How does an antibody grip a surface where arginines and an aspartate lie beside greasy leucines? Covering hydrocarbon is favorable, but stripping water from a charge is costly unless a partner replaces it. That is the problem posed by our target, a DUF6968 domain-containing protein from Myxococcia.

The target sequence: MKGAIASVEIFVAEAGTTEGQRRRLTLTVTAPDRADDGGGWMCRVALADLHRPTAVTGLDSVSALGAAIAQARAWLDALDAQGATLFRDRKGESRFQLE

The starting antibody Fv: VH: QVQLPESGPRLVKPSETLSLTCSVSGESINKIFTWWTWIRQHPGKGLEWIGNIDPSGNADYSPSLKTRLTISIDTSKNQFYLRLNSATAADTAVYYCARQLLGITEDDENFRTFDVWGQGTTVTVSS VL: DIVMTQSPLSLPVTPGEPASISCRSSQSLVDPDGNSYLDWYLQKPGQSPQLLIYLVSNRFSGVPDRFSGSGSGTYFTLKISRVEAEDVGVYYCMQSFAESDTFGQGTKVEIK

In silico complex, binder last:
């Protein structure tokens, strides 16, 4: 995603799947920018290719960035609630947690 | 076997709301890496993607229909829904529900594909 | 939206001979890894669409090897090496690169 200020690859295993079936998802966050017509600030976050770039807003640039991270956390929590396991690497040797 | 029967009224009057239900059978609609999708086909024309919804309730809509369109999901009933407000004759079409999966190749590349389709239901918008 | 343009829109064929359908996108469908997000679907008469090819060239399960896909970027081709009577129907390319998926107009393949 163009304009990204942070990015990480996350490898996801479904509950009950073999160890070789890990999907690579890429979490990206862009720099906050002024919202065009709503006032305040906008930030885009994606978890490609599961979640396309999504705009979140805040009253200031820090709040918009915080909202973007909160959105990312919600997406990862939903995967966890569905029984998925998140890894930092394709082989599943290191668990991934946001924070 | 996963099946996606569509149901709803076959005749809708202009200005009224077109409402359809897709009943997912053979698996839980609460399926990871999945979008539940509406696609339509106007008489004698090609396929048009309308929008989708994931099990968490996050929906995406075609820009051309976005202002009139709502897609919703009820995981307890294993169903997802289409509402298209202010129907016109231009909304006359066969409406399909389809399952879109996020798959991976042997080279670990993601792809999205519509691997299961409903049989389609014809909706006519006419006075 | 990414516009998908198919050619030809109507393709009469003789059984046993090859057929070729092209698809052009208004933007590149290539991701950073070099993959193009382009699928092919077939809708046989009276049936719902069915997947043939995903990611340009991968045949879906059960699809005969007479079907092949190629291309990259903005130009893609579906080929049928030897057309059979069961291959009649409307073929659609589809992109899943952008936020909303879009289909080509369709190519109607029929026996002449």
């Amino acid at each position: 995603m163009k304009g990204a200020i942070a990015s990480v690859e996350i490898f996801v295993a479904e509950a009950g799947t073999t160890e070789g079936q890990r999907r690579r998802l890429t979490l990206t966050v862009t720099a906050p920018d002024r919202a065009d017509d709503g006032g305040g600030w906008m930030c885009r976050v994606a978890l490609a290719d599961l979640h396309r770039p999504t705009a979140v807003t805040g009253l200031d640039s820090v709040s918009a960035l915080g909202a973007a991270i909160a959105q990312a956390r919600a997406w990862l929590d939903a995967l966890d609630a569905q029984g998925a396991t998140l890894f930092r690497d394709r082989k599943g040797e290191s668990r991934f947690q946001l924070e | 076997q996963v099946q996606l029967p569509e149901s709803g009224p076959r005749l809708v009057k202009p200005s009224e709301t077109l409402s359809l239900t897709c009943s997912v059978s053979g698996e839980s609609i609460n399926k990871i890496f999945t979008w539940w999708t509406w696609i339509r086909q106007h008489p004698g024309k090609g396929l048009e993607w309308i929008g989708n919804i994931d099990p968490s309730g996050n929906a995406d809509y075609s820009p051309s229909l976005k202002t009139r369109l709502t897609i919703s999901i009820d995981t307890s009933k294993n169903q997802f829904y289409l509402r298209l407000n202010s129907a016109t004759a231009a909304d006359t079409a066969v409406y399909y529900c389809a399952r879109q999966l996020l798959g991976i190749t042997e080279d670990d590349e993601n792809f999205r594909t519509f691997d299961v389709w409903g049989q389609g239901t014809t909706v006519t918008v006419s006075s | 939206d990414i516009v998908m343009t198919q050619s030809p829109l109507s393709l009469p064929v003789t059984p046993g001979e090859p057929a070729s359908i092209s698809c052009r996108s208004s933007q590149s469908l290539v991701d950073p890894d070099g993959n193009s997000y382009l699928d092919w679907y077939l809708q046989k008469p009276g049936q719902s669409p069915q997947l043939l090819i995903y990611l340009v060239s991968n045949r879906f399960s059960g699809v005969p090897d007479r079907f092949s896909g190629s291309g990259s970027g903005t130009y893609f081709t579906l080929k049928i090496s030897r057309v059979e009577a069961e291959d009649v129907g409307v073929y659609y390319c589809m992109q899943s690169f952008a936020e909303s998926d879009t289909f080509g107009q369709g190519t109607k393949v029929e026996i002449k």

Antibody residues are marked HC or LC, for heavy or light chain, and numbered sequentially along each; unmarked residues are the target's. Every structure and outcome here is a computed prediction, untested by experiment. We compare each variant with the best design so far, the reference.

## Variant 1

We begin with HC D108→I and HC N110→P. The aspartate pairs with R90, and the asparagine hydrogen-bonds to the R24 backbone. Swap these in and the antibody ends up a weaker predicted binder. Both replacements merely graze the target, so the lost polar bonds probably matter.

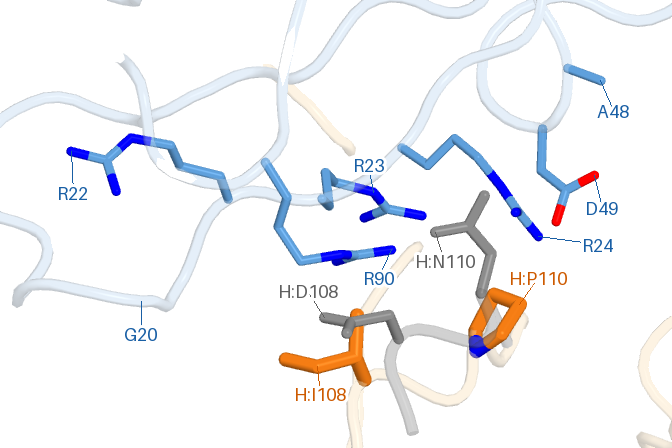
HC D108→I and HC N110→P near R24, D49 and R90, with old side chains gray, new ones orange and target residues blue. Here and below, any dashes link polar atoms that lie close in one sampled model; a bond that most other predictions lack is treated as absent in the text.

## Variant 2

HC E109→L replaces a salt-bridge partner of R24, and HC R112→K changes a residue touching R52 and the D49 backbone. Relative to the reference, the pair makes a poorer predicted binder. Neither new residue keeps a steady contact; lysine may lack arginine's reach and hydrogen-bonding geometry.

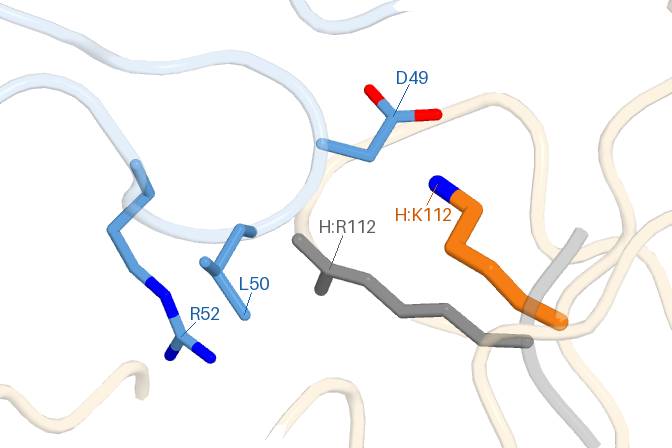
HC R112→K beside D49, L50 and R52.

## Variant 3

Now take HC D54→N, HC I104→A and LC P32→L. The aspartate brushes H51, the isoleucine rests against Q21 and R23, and the proline has no steady partner. The predicted effect is stronger binding. HC A104 still touches R23, LC L32 reaches M1, and HC N54 sits free. HC G103 gains a backbone hydrogen bond to R23, perhaps helped by its smaller neighbor. All three substitutions join the reference.

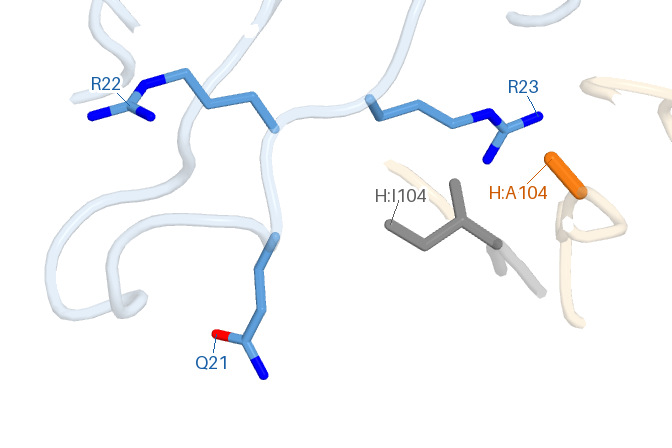
HC I104→A beside Q21, R22 and R23.

## Variant 4

HC D108→G and HC R112→W replace residues that now form salt bridges, the first with R24 and R90, the second with D49. This variant is expected to bind far less tightly than the reference. Glycine offers R90 a backbone hydrogen bond and tryptophan leans on D49, apparently poor compensation for the charge pairs.

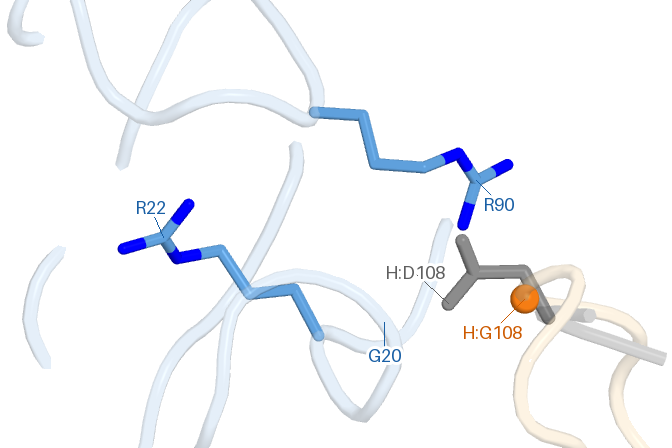
HC D108→G near R22 and R90, with the old binder overlaid on the new pose.

## Variant 5

We combine HC I32→H, HC R112→N and LC A98→I. The original isoleucine contacts E14, L50, L79 and Q82, the arginine pairs with D49, and the alanine's backbone bonds to R52. Against the reference, this variant ranks lower for predicted binding. The pose shifts: HC H32 bonds to Q82, HC N112 bonds to R23 and D49, and LC I98 sits free. These hydrogen bonds may not repay the lost salt bridge and nonpolar contact.

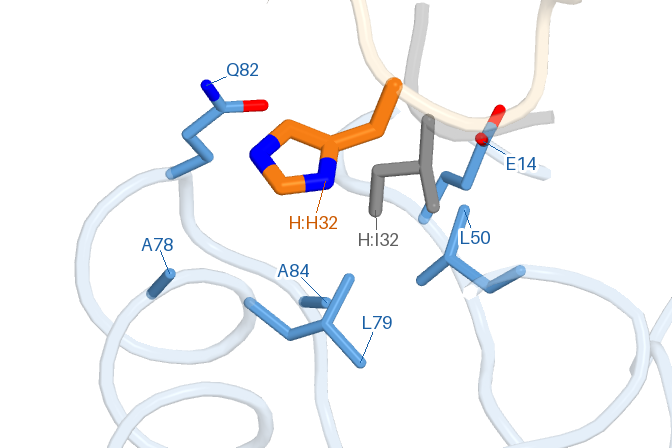
HC I32→H among E14, L50, L79 and Q82.

## Variant 6

HC I32→N changes that same isoleucine, alongside HC K31→R and HC S56→F. The lysine skims E14, the serine A78 and Q82. Predicted affinity goes down. In a shifted pose, HC F56 meets H51, HC R31 finds no partner, and HC N32 keeps L79 and Q82 but loses E14 and L50. Both polar replacements at HC 32 hint that this leucine patch prefers hydrocarbon, though neither comes alone.

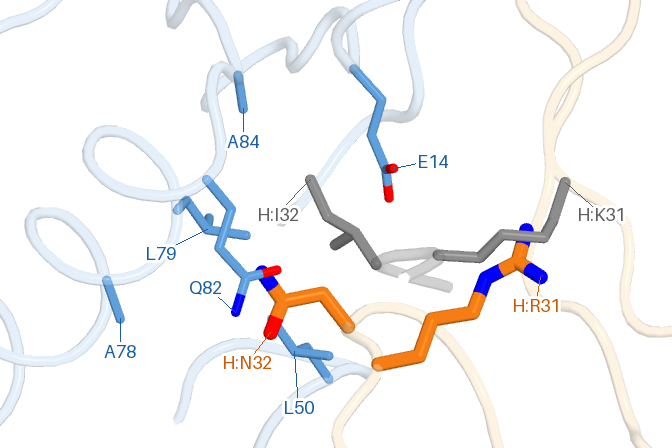
HC I32→N and HC K31→R near E14, L79 and Q82.

## Variant 7

Consider HC W35→S and LC Y37→R. In the reference, the tryptophan lies against R52 and the tyrosine has no lasting contact. Make both substitutions and we get a stronger predicted binder. LC R37 forms a salt bridge with D49. HC S35 has no steady contact, but may leave room for HC N52 and HC D60, which now engage R52. We carry both forward.

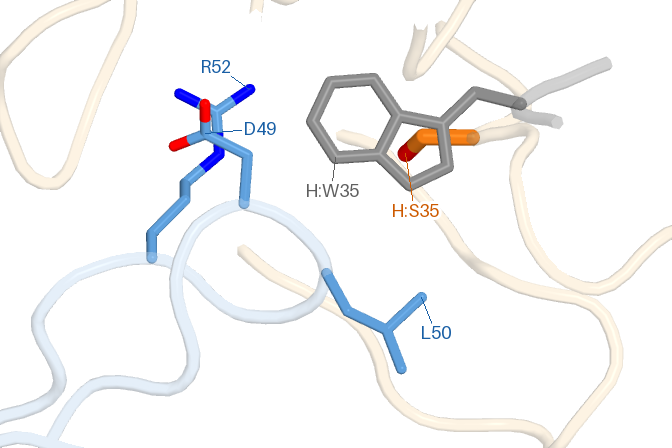
HC W35→S near D49, L50 and R52.

## Variant 8

HC G103→K alters the glycine whose backbone bonds to R23, and HC D108→T the partner of R24 and R90. Together they make a far poorer predicted binder than the reference. Threonine hydrogen-bonds to both arginines without balancing their charge, while lysine only grazes R23. A more positive loop plausibly suits this basic patch badly.

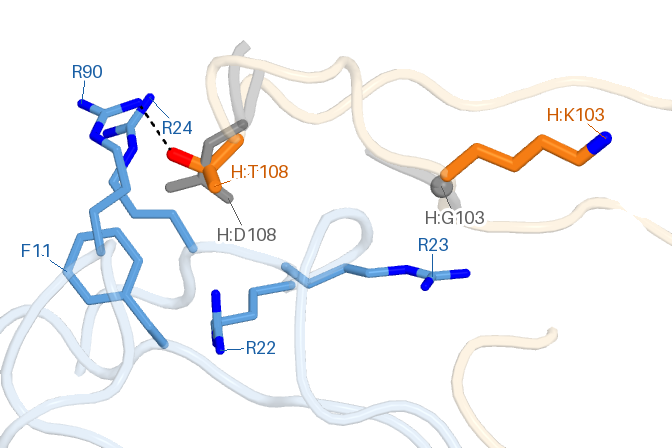
HC D108→T and HC G103→K near R23, R24 and R90, with the old binder overlaid on the new pose.

## Variant 9

HC N52→Y and LC D101→T change two partners of the target's R52, one hydrogen-bonded, one salt-bridged. The predicted effect is much weaker binding. Neither replacement holds the target, the pose moves, and HC D60 also releases R52. That arginine seems to need its polar surroundings.

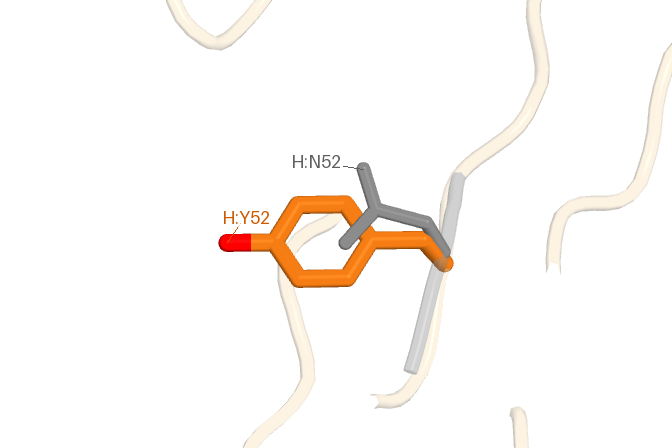
HC N52→Y, with the old binder overlaid on the new pose and no target residue close enough to draw.

## Variant 10

Here we have HC N58→D and LC A98→L. The asparagine hydrogen-bonds to H51, and the alanine now just brushes R52. This variant is expected to bind more tightly than the reference. HC D58 stays against H51 without the hydrogen bond, and LC L98 settles on P53. Added nonpolar contact, or negative charge near a basic surface, could explain the gain. Both substitutions stay.

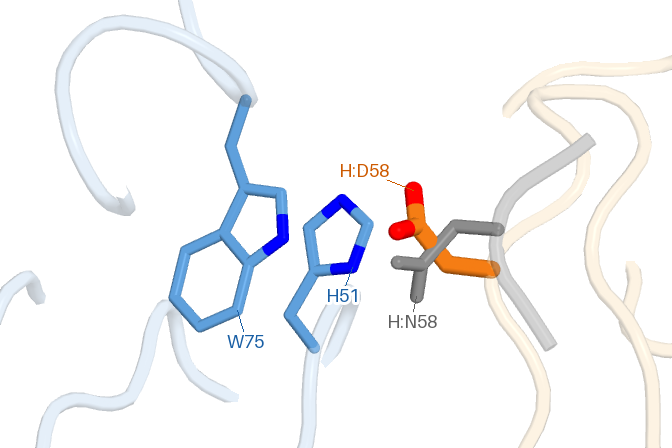
HC N58→D beside H51 and W75.

## Variant 11

We try HC L102→I, HC R112→W and LC F97→L. The original leucine touches L50 and bonds through its backbone to R23, the arginine contacts D49 and R52, and the phenylalanine sits free. Against the reference, the variant ranks far lower for predicted binding. Both HC replacements retain those contacts, and LC L97 skims R52 and P53. But HC N52, HC D58 and HC D60 lose contacts with H51 or R52, possibly disturbed by tryptophan's bulk.

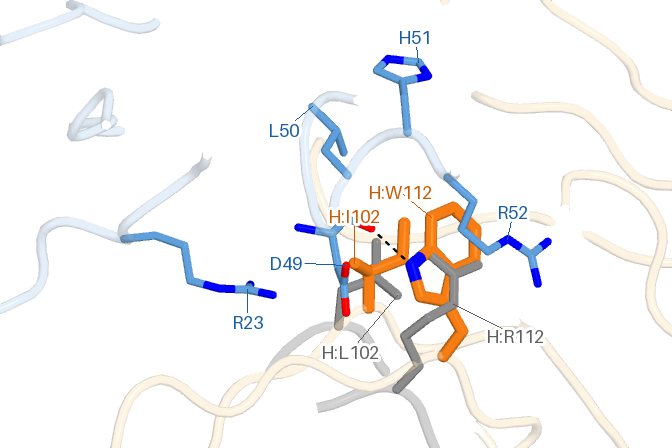
HC R112→W and HC L102→I near R23, D49, L50 and R52.

## Variant 12

Now HC L102→I and HC R112→W come by themselves, starting from those same contacts. Predicted affinity falls sharply. The same contacts with H51 and R52 disappear, so the damage does not require the LC substitution.

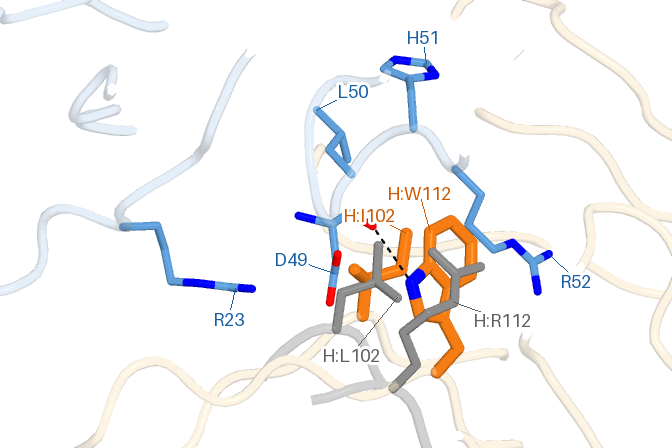
HC R112→W and HC L102→I beside D49, L50, H51 and R52.

## Variant 13

HC L102→R, LC R37→Y and LC E99→S replace, respectively, a contact with L50, the salt bridge to D49, and glancing contacts with R44, R52 and P53. Swap them in and the antibody ends up a much weaker predicted binder. LC S99 makes a backbone bond to R52, but LC Y37 leaves D49, and HC R102 trades L50 for a position near the positive R52. Unfavorable electrostatics is a reasonable explanation.

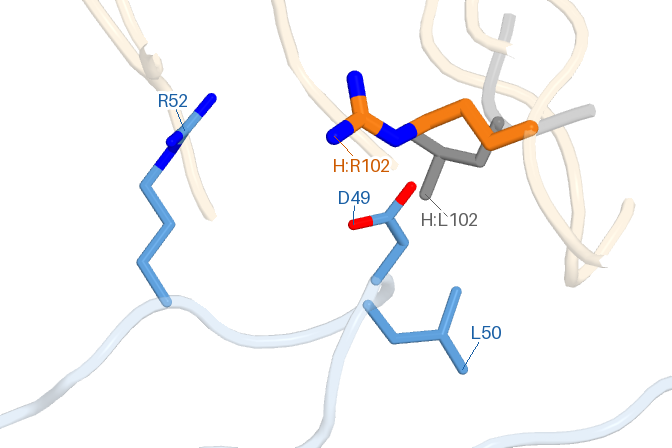
HC L102→R near D49, L50 and R52.

## Variant 14

Take HC S56→E, HC A104→H and LC D33→W. The serine grazes H51 and A78, the alanine touches R23, and the aspartate pairs with R24. Relative to the reference, these make a far poorer predicted binder. Yet all three find contacts: glutamate with A78, histidine with R23, and tryptophan with T26, T28 and A48. The lost salt bridge, and lost packing of HC I32 on L50 and HC F33 on L25, may outweigh them.

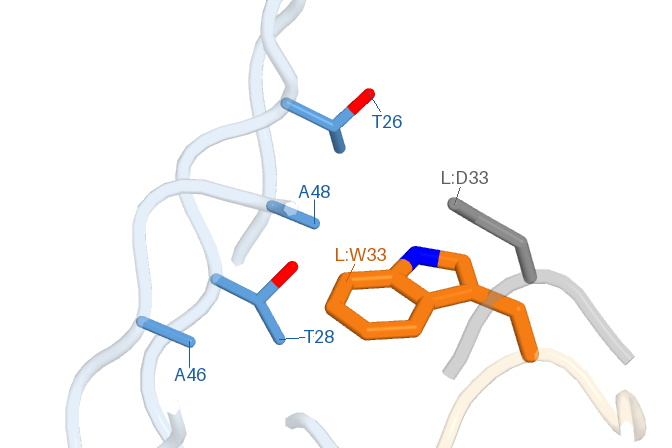
LC D33→W near T26, T28 and A48, with the old binder overlaid on the new pose.

## Variant 15

HC D108→W and HC N110→E change the acid bridging R24 and R90 and the asparagine bonded to the R24 backbone. The computed effect is that binding gets much weaker. Tryptophan spreads over G20, Q21, R22 and R90, while glutamate takes over both salt bridges. Charge pairing alone therefore cannot explain the drop; the acid's placement or the added bulk may matter.

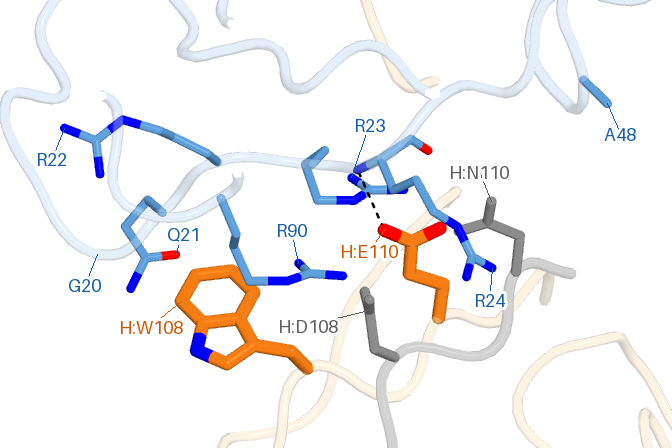
HC D108→W and HC N110→E near R22, R24 and R90.

## Variant 16

HC L102→I and LC R37→K alter the leucine on L50 and the arginine paired with D49. This variant is expected to bind about as well as the reference, which we keep. Isoleucine preserves the L50 contact and the backbone bond to R23, and lysine preserves the salt bridge. That tolerance points to HC R112→W as the likely liability in variants 11 and 12. However, the same H51 and R52 contacts vanish here too, so their loss cannot by itself explain those drops.

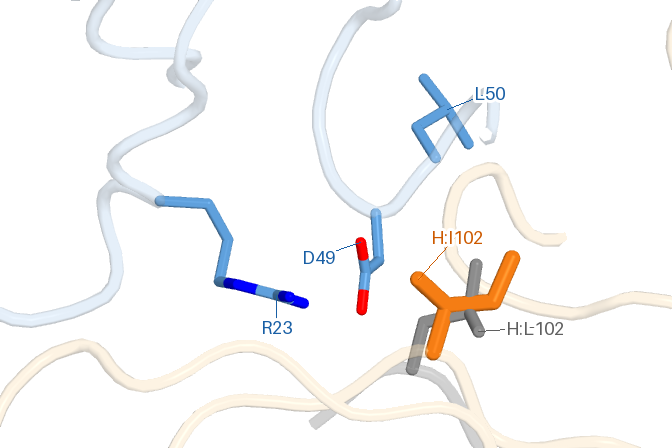
HC L102→I beside R23, D49 and L50.

## What the target asks for

The best design is variant 10, with predicted binding far better than at the start. It carries HC W35→S, HC D54→N, HC N58→D, HC I104→A, LC P32→L, LC Y37→R and LC A98→L.

Its sequence: VH: QVQLPESGPRLVKPSETLSLTCSVSGESINKIFTSWTWIRQHPGKGLEWIGNINPSGDADYSPSLKTRLTISIDTSKNQFYLRLNSATAADTAVYYCARQLLGATEDDENFRTFDVWGQGTTVTVSS VL: DIVMTQSPLSLPVTPGEPASISCRSSQSLVDLDGNSRLDWYLQKPGQSPQLLIYLVSNRFSGVPDRFSGSGSGTYFTLKISRVEAEDVGVYYCMQSFLESDTFGQGTKVEIK

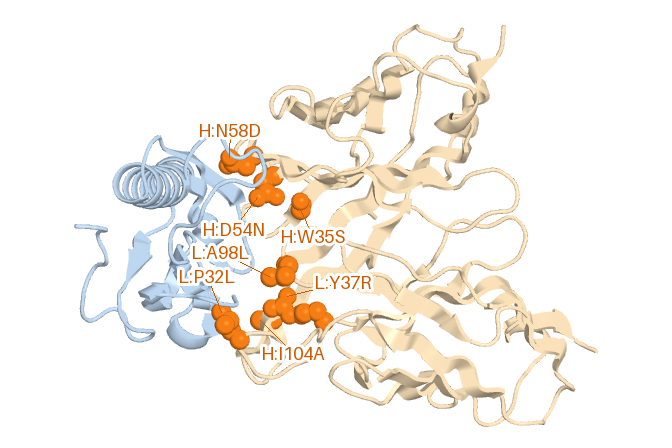
The final complex, with the target pale blue, the binder pale orange and side chains that differ from the start as orange spheres.

Because the substitutions come in groups, individual preferences remain inferences. The predictions favor well-placed charge partners: aspartate at HC 108 for R24 and R90, at LC 33 for R24 and at LC 101 for R52, with arginine or lysine at LC 37 for D49. They also favor keeping HC R112 against D49, and asparagines at HC 52 and HC 110 for hydrogen bonds.

Around these, the favored design places nonpolar side chains: HC I32 on L50 and L79, HC F33 on V12 and L25, leucine or isoleucine at HC 102 on L50, and LC L98 on P53. It has small residues at HC 35, HC 103 and HC 104, and holds R23 with the backbone of HC 102 and HC 103.

The predictions argue against polar residues at HC 32, positive charge at HC 102 or HC 103, and tryptophan in place of the charged residues at HC 108, HC 112 or LC 33, even when the larger ring touches more of the target.